Student: The target is a bacterial BrnT family toxin: MCFLRRCQSPQWDESFDPAEDLSNQGKHGVSLALAVELDWEAARVWVDERIEYGEARMIALAPKTGILYYVAFVDRSRARRIISLRHANRREVKHYVQRF

The starting minibinder is: DDEDQLEFLVLMMKKNEAAFLRLLSRAKSPEDQKEFTEMIEYVSNNLSLSDVELVFSSISKYLSKAKKGGASSEQIAFIENLLKILEKGIKRKQ

Structure prediction before any mutation:
């Protein structure tokens, strides 16, 4: 059935490297810890095809309140490692909205 | 960046009322409500009369449903405040 909205109970153990978090805060003004607050049920997710190493990087556009975020992450088993997080830019906003 | 955030909210309001109202319904904490209120203040002050009227209409319908659905008094007060802000904007633009 539709488990994604009701079964948010399977927790992704969201994690991040502290050094990457500091870098993200310096570059974008946002902590990677914000990812736990995103509406992942409303997220648009795809594979980052520009990355050609062992683990596939994923990209999501996901909202929190009235702000759309761009997040790069890797999923492994039930662990989600957040790599970068920023506000979506105008092109990304338009792309997200068009899919509705 | 404030311009991109405004564009997201406006586009959601225009293109997918249900998705916009989902964002509103998730604004439960005082911090989230303050952020949403500030965005609605910007909408009220800076967008066209027709856009502000559209948002007002959508939120008004949602308030009616939220009251019937048993929303908390705090949530109802938050939504009513958004409507007051939008109403002021409509009045200024007429």
């Amino acid at each position: 059935m539709c488990f994604l909205r009701r079964c948010q109970s399977p927790q992704w153990d969201e994690s991040f490297d502290p050094a990457e978090d500091l870098s993200n805060q310096g570059k974008h003004g946002v902590s990677l810890a914000l990812a736990v607050e995103l509406d992942w049920e409303a997220a648009r997710v795809w594979v980052d095809e520009r990355i050609e190493y062992g683990e596939a990087r994923m990209i999501a556009l996901a909202p929190k309140t009235g702000i759309l975020y761009y997040v790069a992450f890797v999923d492994r088993s039930r662990a989600r490692r957040i790599i970068s997080l920023r506000h979506a830019n105008r092109r990304e906003v338009k792309h997200y909205v068009q899919r509705f | 960046d404030d311009e991109d955030q405004l564009e997201f909210l406006v586009l959601m309001m225009k293109k997918n009322e249900a998705a916009f109202l989902r964002l509103l319904s998730r604004a439960k904490s005082p911090e989230d409500q303050k952020e949403f209120t500030e965005m609605i203040e910007y909408v009220s002050n800076n967008l066209s009369l027709s856009d502000v009227e559209l948002v007002f209409s959508s939120i008004s319908k949602y308030l009616s449903k939220a009251k019937k659905g048993g929303a908390s008094s705090e949530q109802i007060a938050f939504i009513e405040n958004l409507l007051k802000i939008l109403e002021k904007g409509i009045k200024r633009k007429q």

Tutor: All the structures and effects we discuss come from computation, not from experiment.

Student: What does p.Leu23Phe/p.Phe56Tyr do, in binder helices 2 and 4?

Tutor: It ranks lower than the starting design, which remains the parent. Neither has a reliable placement on the target, so contacts cannot explain why these aromatic replacements fare worse.

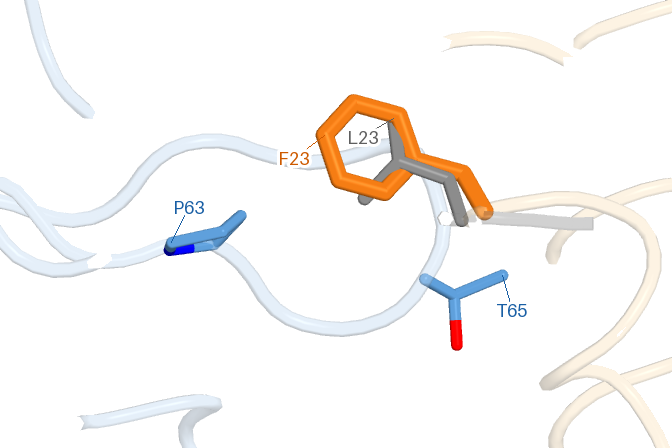
Binder p.Leu23Phe with target Pro63 and Thr65, showing the old side chain in gray, the new in orange and target residues in blue. Throughout, dashed lines are the polar contacts of just the one model drawn; the description keeps to bonds found in a majority of the models.

Student: And p.Arg26Lys/p.Met39Gln, in helices 2 and 3?

Tutor: The modelled interface improves greatly, making this the parent. A definite binding mode emerges, with binder Lys26 against target Asp39 and binder Gln39 hydrogen bonding to the backbone of target Gly66. Glutamine's amide suits an exposed backbone better than methionine does, though either substitution could be responsible.

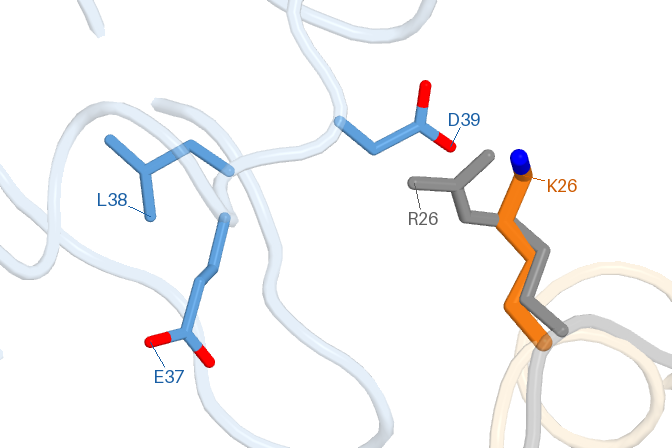
Binder p.Arg26Lys with target Glu37, Leu38 and Asp39.

Student: What about p.Lys15Ile/p.Leu23Thr/p.Asp32Tyr, across the first three helices?

Tutor: Computed binding goes down sharply, and the placement becomes uncertain. In the parent, Lys15 lies along target Val97, Gln98 and Phe100, Leu23 meets target Pro63, and Asp32 forms a salt bridge with target Lys64. Tyrosine cannot supply that charge and threonine is less hydrophobic than leucine, so several losses may combine.

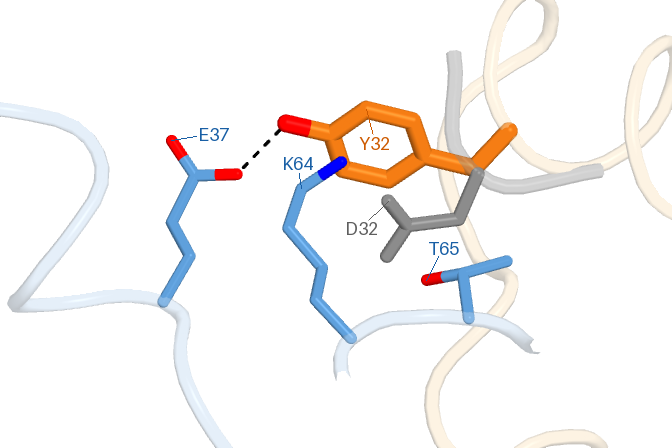
Binder p.Asp32Tyr with target Glu37, Lys64 and Thr65.

Student: How does p.Gln5Asn/p.Met12Ile fare, both in helix 1?

Tutor: The predicted effect is positive, and it becomes the parent. Asn5 keeps glutamine's hydrogen bonds to the backbone of target Leu68 and Ala88, while Ile12 covers target Tyr96, Val97 and Phe100 as methionine does. Elsewhere, binder Glu35 gains a hydrogen bond to target Thr65 and binder Gln39 loses its own to Gly66. That exchange gives no clear explanation.

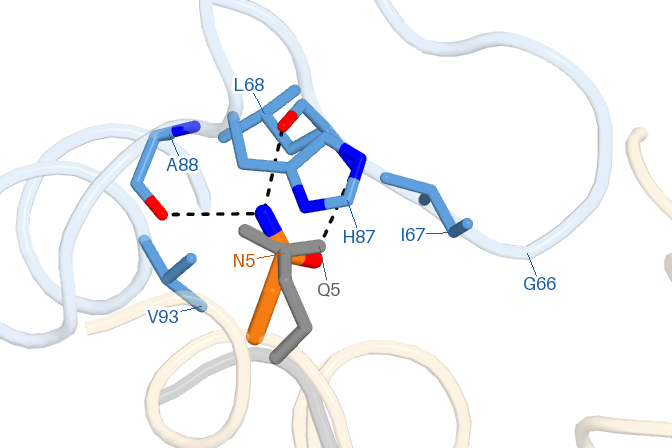
Binder p.Gln5Asn with target Gly66, Ile67, Leu68, His87, Ala88 and Val93.

Student: Next is p.Ile12Met/p.Asn16Ser, in helix 1 and the following loop.

Tutor: This is expected to enhance affinity, so both substitutions carry forward. The restored Met12 touches the same hydrophobic patch, and Ser16 takes over asparagine's contact with target Phe100. Binder Lys26 slips off target Asp39. The smaller serine may fit the loop better, but the contacts do not reveal the cause.

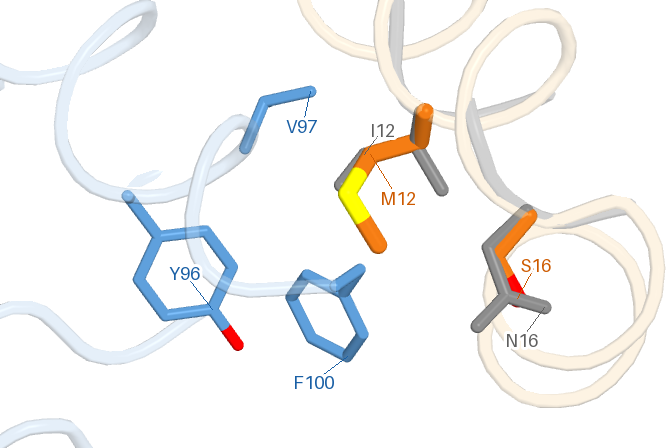
Binder p.Ile12Met/p.Asn16Ser with target Tyr96, Val97 and Phe100.

Student: What happens with p.Asp2Glu/p.Asp4Thr, at the start of helix 1?

Tutor: Computed binding is essentially unchanged, and the parent stays. Glu2 lacks aspartate's hydrogen bond to target His87, while Thr4 still rests against target Asn89 and Arg90. Binder Asn5 loses its bonds to the target backbone as binder Gln39 regains one, so gains and losses may cancel.

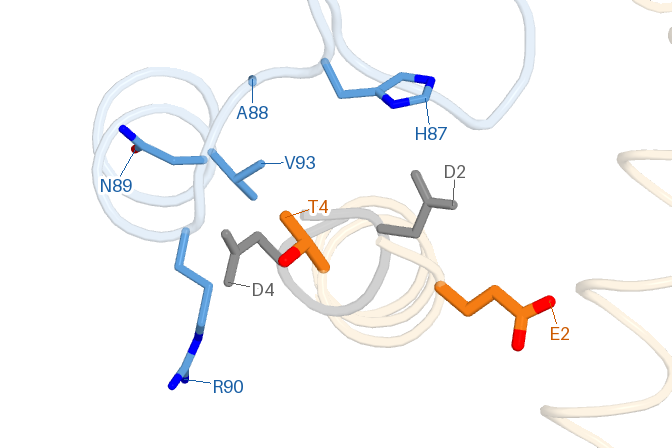
Binder p.Asp2Glu/p.Asp4Thr with target His87, Ala88, Asn89, Arg90 and Val93.

Student: And p.Glu7Gly/p.Glu74Ser, in helices 1 and 5?

Tutor: The modelled interface deteriorates. Glycine removes the salt bridge from binder Glu7 to target Arg90 and may also loosen the helix. Binder position 74 has no lasting target contact in either form, making position 7 the likelier cause.

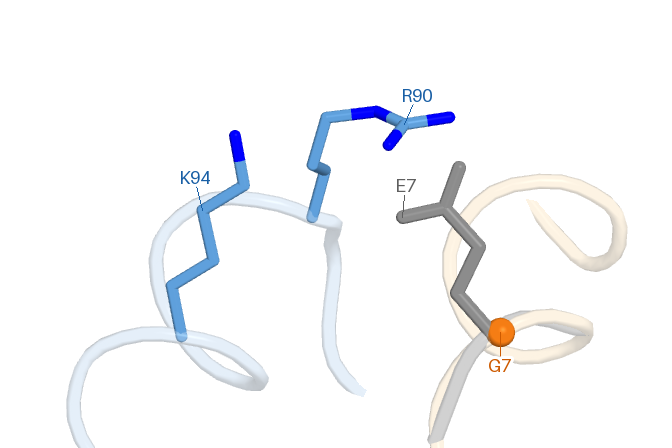
Binder p.Glu7Gly with target Arg90 and Lys94.

Student: What of p.Asp4Glu/p.Phe8Tyr, both in helix 1?

Tutor: It ranks far lower, even though Glu4 gains a salt bridge with target Arg90. Binder Phe8 sits among target Pro63, Gly66, Ile67, Leu68, Val93, Tyr96 and Val97. Tyrosine keeps most of these but loses Pro63, and binder Asn5 loses its bond to the Leu68 backbone. A hydroxyl may be hard to accommodate in so hydrophobic a pocket.

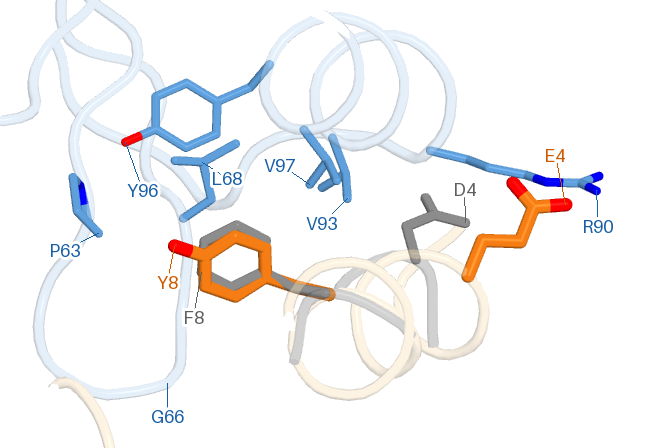
Binder p.Asp4Glu/p.Phe8Tyr with target Pro63, Gly66, Leu68, Arg90, Val93, Tyr96 and Val97.

Student: Then p.Asp4Val/p.Phe8Ala/p.Asp32Glu, in helices 1 and 3?

Tutor: The predicted effect is strongly negative, with no dependable binding mode left. Alanine cannot fill the pocket occupied by binder Phe8, which is my main suspect. However, Val4 also removes an acid beside target Arg90, and Glu32 lengthens the one that pairs with target Lys64.

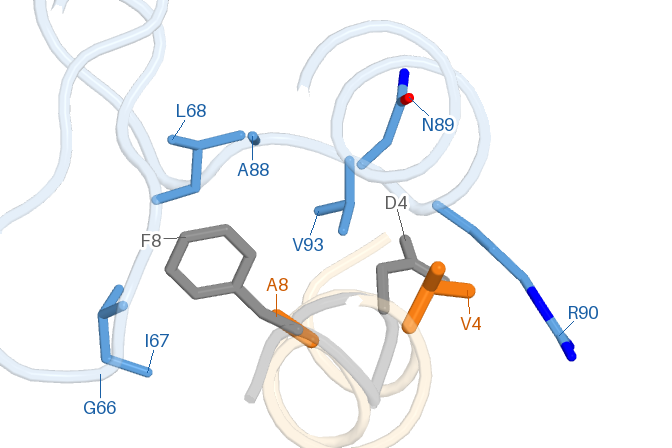
Binder p.Asp4Val/p.Phe8Ala with target Gly66, Ile67, Leu68, Asn89, Arg90 and Val93.

Student: How about p.Lys15Glu/p.Gln39Phe, also in helices 1 and 3?

Tutor: This is expected to reduce affinity greatly, and again the placement is unreliable. Glutamate reverses the charge of binder Lys15 and shortens the chain lying along target Val97 and Phe100. Binder Gln39 only grazes target Gly66 and Ile67 in this parent, but phenylalanine puts a bulky ring there that cannot hydrogen bond to the loop.

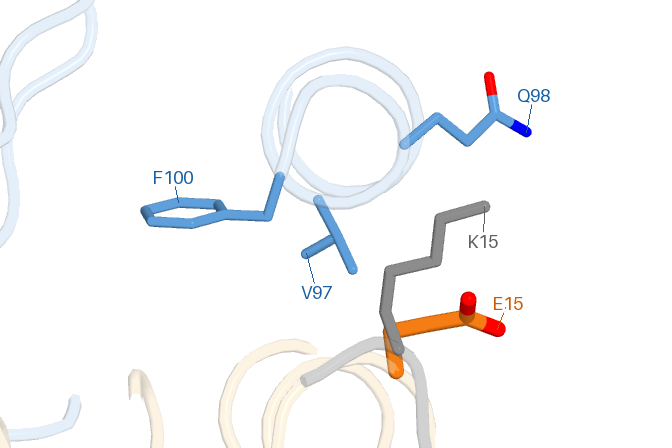
Binder p.Lys15Glu with target Val97, Gln98 and Phe100.

Student: What does p.Asp2Tyr/p.Asn5Gln/p.Leu11Gln do, all in helix 1?

Tutor: Computed binding goes up, and this candidate becomes the parent. Tyr2 gives up the hydrogen bond to target His87, Gln5 trades its bonds to the target backbone for contact with that histidine, and Gln11 touches target Val97 as leucine does. Meanwhile binder Asp4 gains a salt bridge with target Arg90, and binder Leu9 a backbone-to-backbone hydrogen bond with target Gly66. The helix may be better seated, though no single substitution can take the credit.

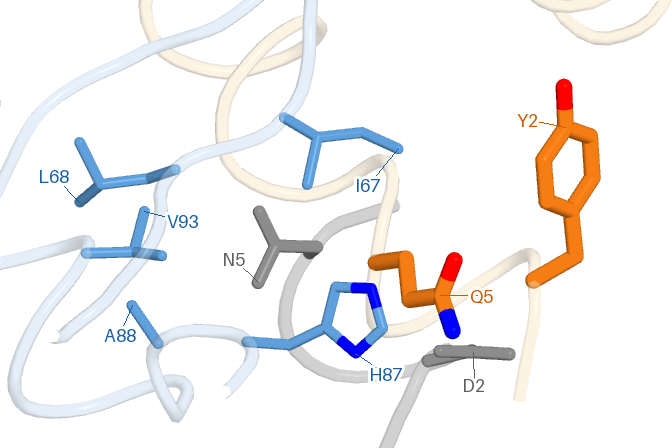
Binder p.Asp2Tyr/p.Asn5Gln with target Ile67, Leu68, His87, Ala88 and Val93.

Student: And p.Leu6Ala/p.Gln39Leu, in helices 1 and 3?

Tutor: The modelled interface deteriorates markedly. The parent's Gln39 hydrogen bonds to target Thr65 and the Gly66 backbone, whereas leucine keeps only contact with Gly66. Ala6 loses a glancing touch on target Gly66 and Ile67, and binder Leu9 loses its backbone bond. This target loop seems to need polar partners.

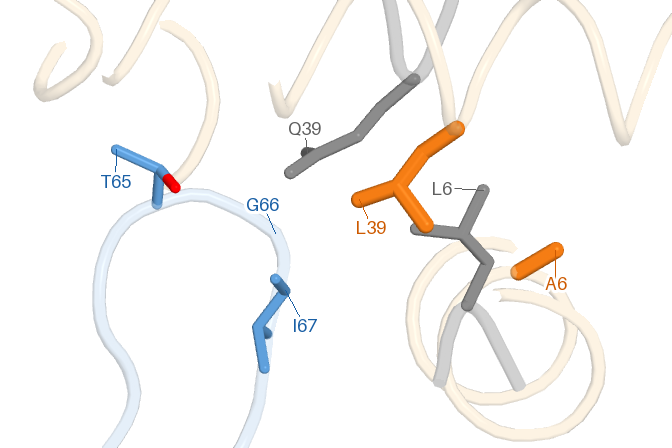
Binder p.Leu6Ala/p.Gln39Leu with target Thr65, Gly66 and Ile67.

Student: What about p.Lys15Trp/p.Arg22Tyr, in helices 1 and 2?

Tutor: It ranks much lower. The binder shifts, with Trp15 lying against target Arg90, Val93, Lys94 and Val97, away from lysine's partner Phe100. Tyr22 meets target Ala42 and Phe100 but lacks arginine's salt bridge to target Asp39. Binder Phe8 also loses target Pro63 and Gly66, so the new rings apparently gain surface at the expense of the original fit.

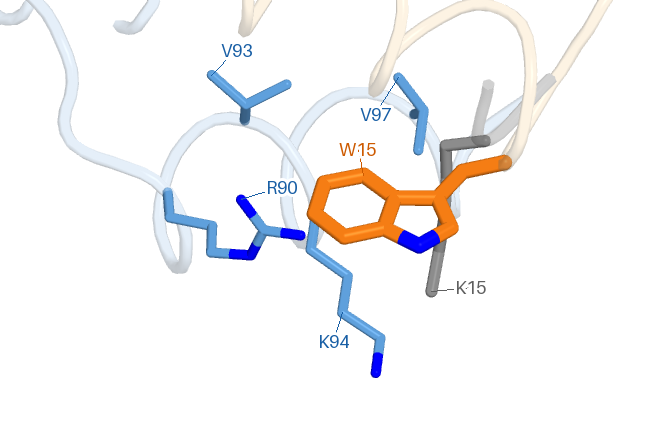
Binder p.Lys15Trp with target Arg90, Val93, Lys94 and Val97, the old binder overlaid on the new pose.

Student: How does p.Gln11Glu/p.Lys26Met fare, in those same helices?

Tutor: The predicted effect is negative. Glu11 keeps the contact with target Val97, and Met26 settles against target Asp39, Lys64 and Thr65, where lysine merely brushes Asp39 and Glu41. But binder Leu9 loses its hold on target Gly66. Removing a positive charge near target acids while adding a negative one may outweigh the extra packing.

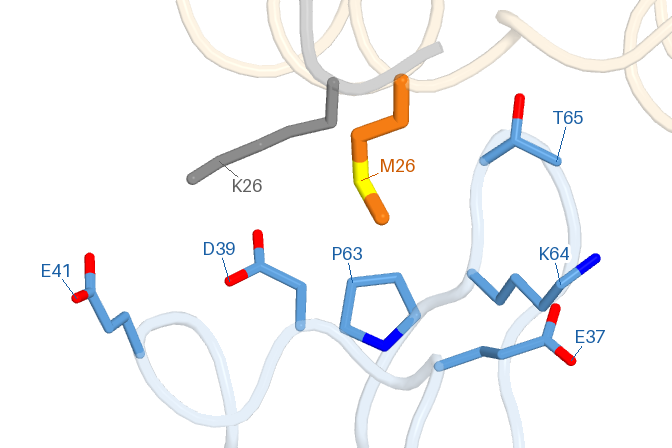
Binder p.Lys26Met with target Glu37, Asp39, Glu41, Pro63, Lys64 and Thr65.

Student: Next is p.Glu7Val/p.Met12Ile, in helix 1.

Tutor: Computed binding falls steeply. Val7 loses glutamate's light contact with target Arg90 and Val93, while Ile12 keeps target Val97 and Phe100 and adds Tyr96. The hydrogen bonds from binder Leu9 and Glu35 to the target loop disappear. Since Ile12 appears in an earlier improvement, I suspect Val7 or the combination, as both β-branched residues suit helices less well.

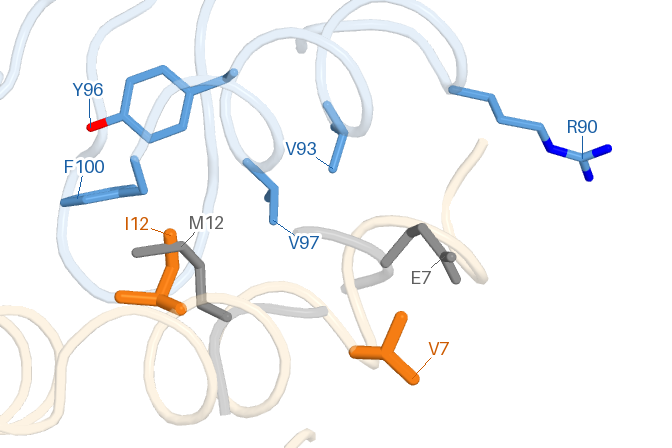
Binder p.Glu7Val/p.Met12Ile with target Arg90, Val93, Tyr96, Val97 and Phe100.

Student: And p.Glu3Ser/p.Leu23Met, in helices 1 and 2?

Tutor: A large reduction in affinity is expected. Ser3 adds only a faint contact with target Arg90, where glutamate has none. Met23 abandons leucine's contact with target Pro63 and just skims Thr65, while binder Leu9 and Glu35 again lose their hydrogen bonds. Leucine's shape may help hold the binder against this loop.

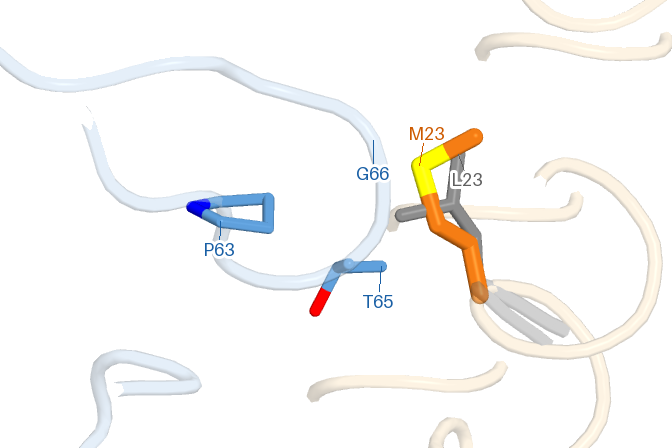
Binder p.Leu23Met with target Pro63, Thr65 and Gly66.

Student: What happens with p.Ala19Arg/p.Glu35Asp/p.Gln39Glu, in helices 2 and 3?

Tutor: This ranks far below the parent and has no trustworthy placement. Arginine may crowd target Phe100, which binder Ala19 touches. Asp35 may be too short to reach target Lys64 and Thr65 as glutamate does, and Glu39 lacks glutamine's hydrogen bond donor. These effects cannot be separated here.

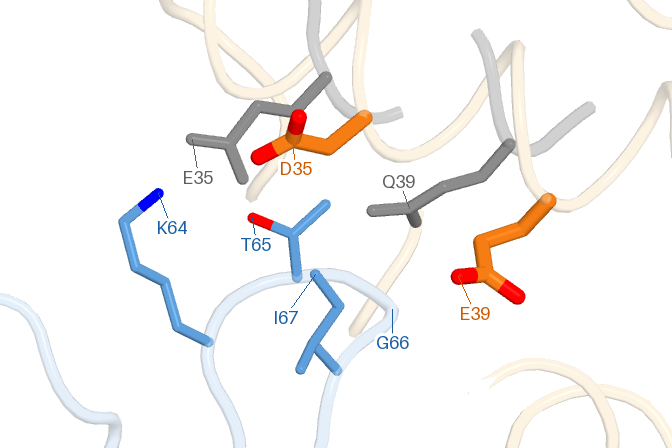
Binder p.Glu35Asp/p.Gln39Glu with target Lys64, Thr65, Gly66 and Ile67.

Student: What of p.Glu35Met/p.Phe36Tyr, neighbours in helix 3?

Tutor: The modelled interface deteriorates badly. Met35 still touches target Thr65 but forfeits glutamate's hydrogen bond to it and salt bridge with target Lys64. Tyr36 extends phenylalanine's contact from Thr65 to Gly66, yet binder Gln39 loses its bond to Thr65. Added bulk seems a poor substitute for this polar network.

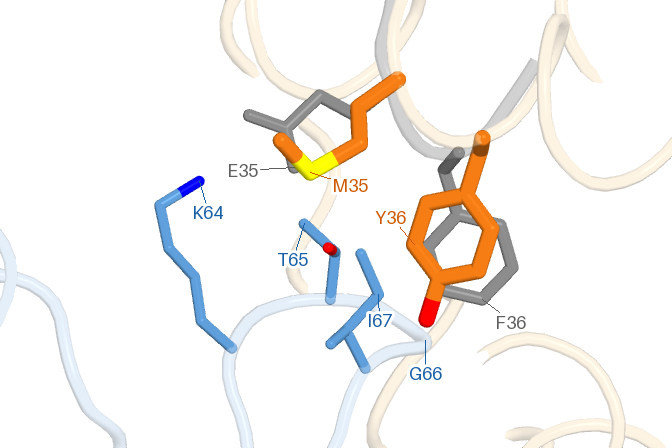
Binder p.Glu35Met/p.Phe36Tyr with target Lys64, Thr65, Gly66 and Ile67.

Student: And p.Phe8Val/p.Lys26His, in helices 1 and 2?

Tutor: Computed binding goes down a long way, although His26 gains a hydrogen bond to target Asp39. Val8 retains target Leu68, Val93, Tyr96 and Val97 but no longer reaches Pro63, Gly66 or Ile67, and binder Leu9 loses its backbone bond. An underfilled pocket is the likely cause, consistent with the alanine candidate.

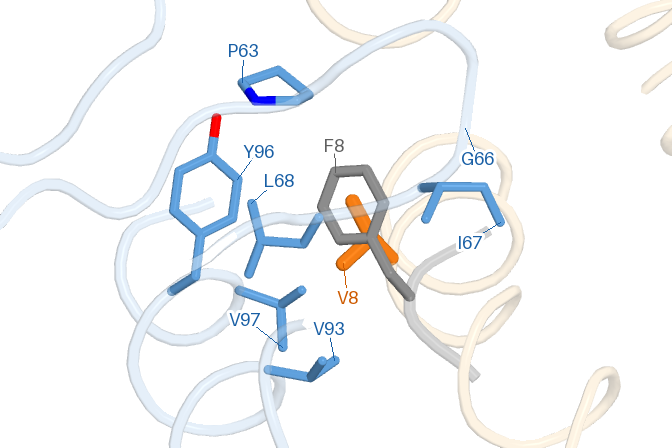
Binder p.Phe8Val with target Pro63, Gly66, Ile67, Leu68, Val93, Tyr96 and Val97.

Student: Which design is best overall?

Tutor: The parent established by p.Asp2Tyr/p.Asn5Gln/p.Leu11Gln, which ranks far higher than the start and has a confidently predicted interface. With positions 5 and 12 back to their original residues, its net change is p.Asp2Tyr/p.Leu11Gln/p.Asn16Ser/p.Arg26Lys/p.Met39Gln.

Its sequence is: DYEDQLEFLVQMMKKSEAAFLRLLSKAKSPEDQKEFTEQIEYVSNNLSLSDVELVFSSISKYLSKAKKGGASSEQIAFIENLLKILEKGIKRKQ

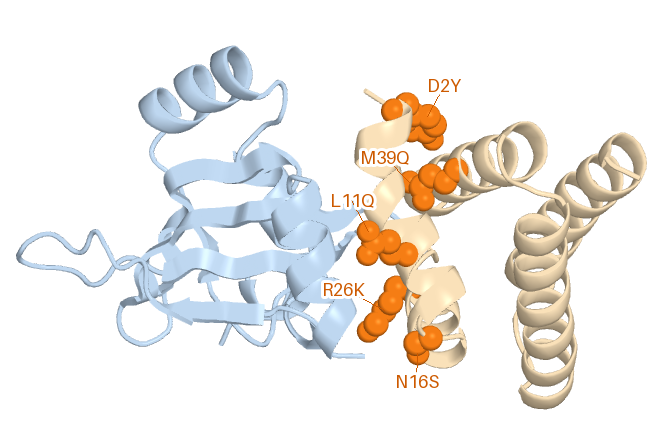
The final complex, with the target in pale blue, the binder in pale orange and side chains that differ from the start as orange spheres.

Student: So what does this target want from a binder?

Tutor: The predictions favor a hydrophobic anchor with well-placed polar groups around it. Binder Phe8 fills the pocket between the target's Pro63–Leu68 segment and the helix carrying Val93, Tyr96 and Val97. Binder Met12, Lys15 and the small Ala19 cover target Phe100, and binder Leu23 rests on target Pro63.

Along the target's Lys64–Gly66 stretch, they favor acids at binder positions 32 and 35, a neutral amide at 39, and a helix 1 placed so that Leu9 can bond to the backbone of target Gly66. At the edges, binder Asp4 pairs with target Arg90, and binder Arg22 with target Asp39.

Since the substitutions come in groups, individual preferences remain inferences. Still, the predictions argue against shrinking Phe8 or adding a hydroxyl to it, replacing Lys15 or Leu23, putting glycine or valine at binder position 7, and trading the polar groups at binder positions 32, 35 and 39 for hydrophobic bulk.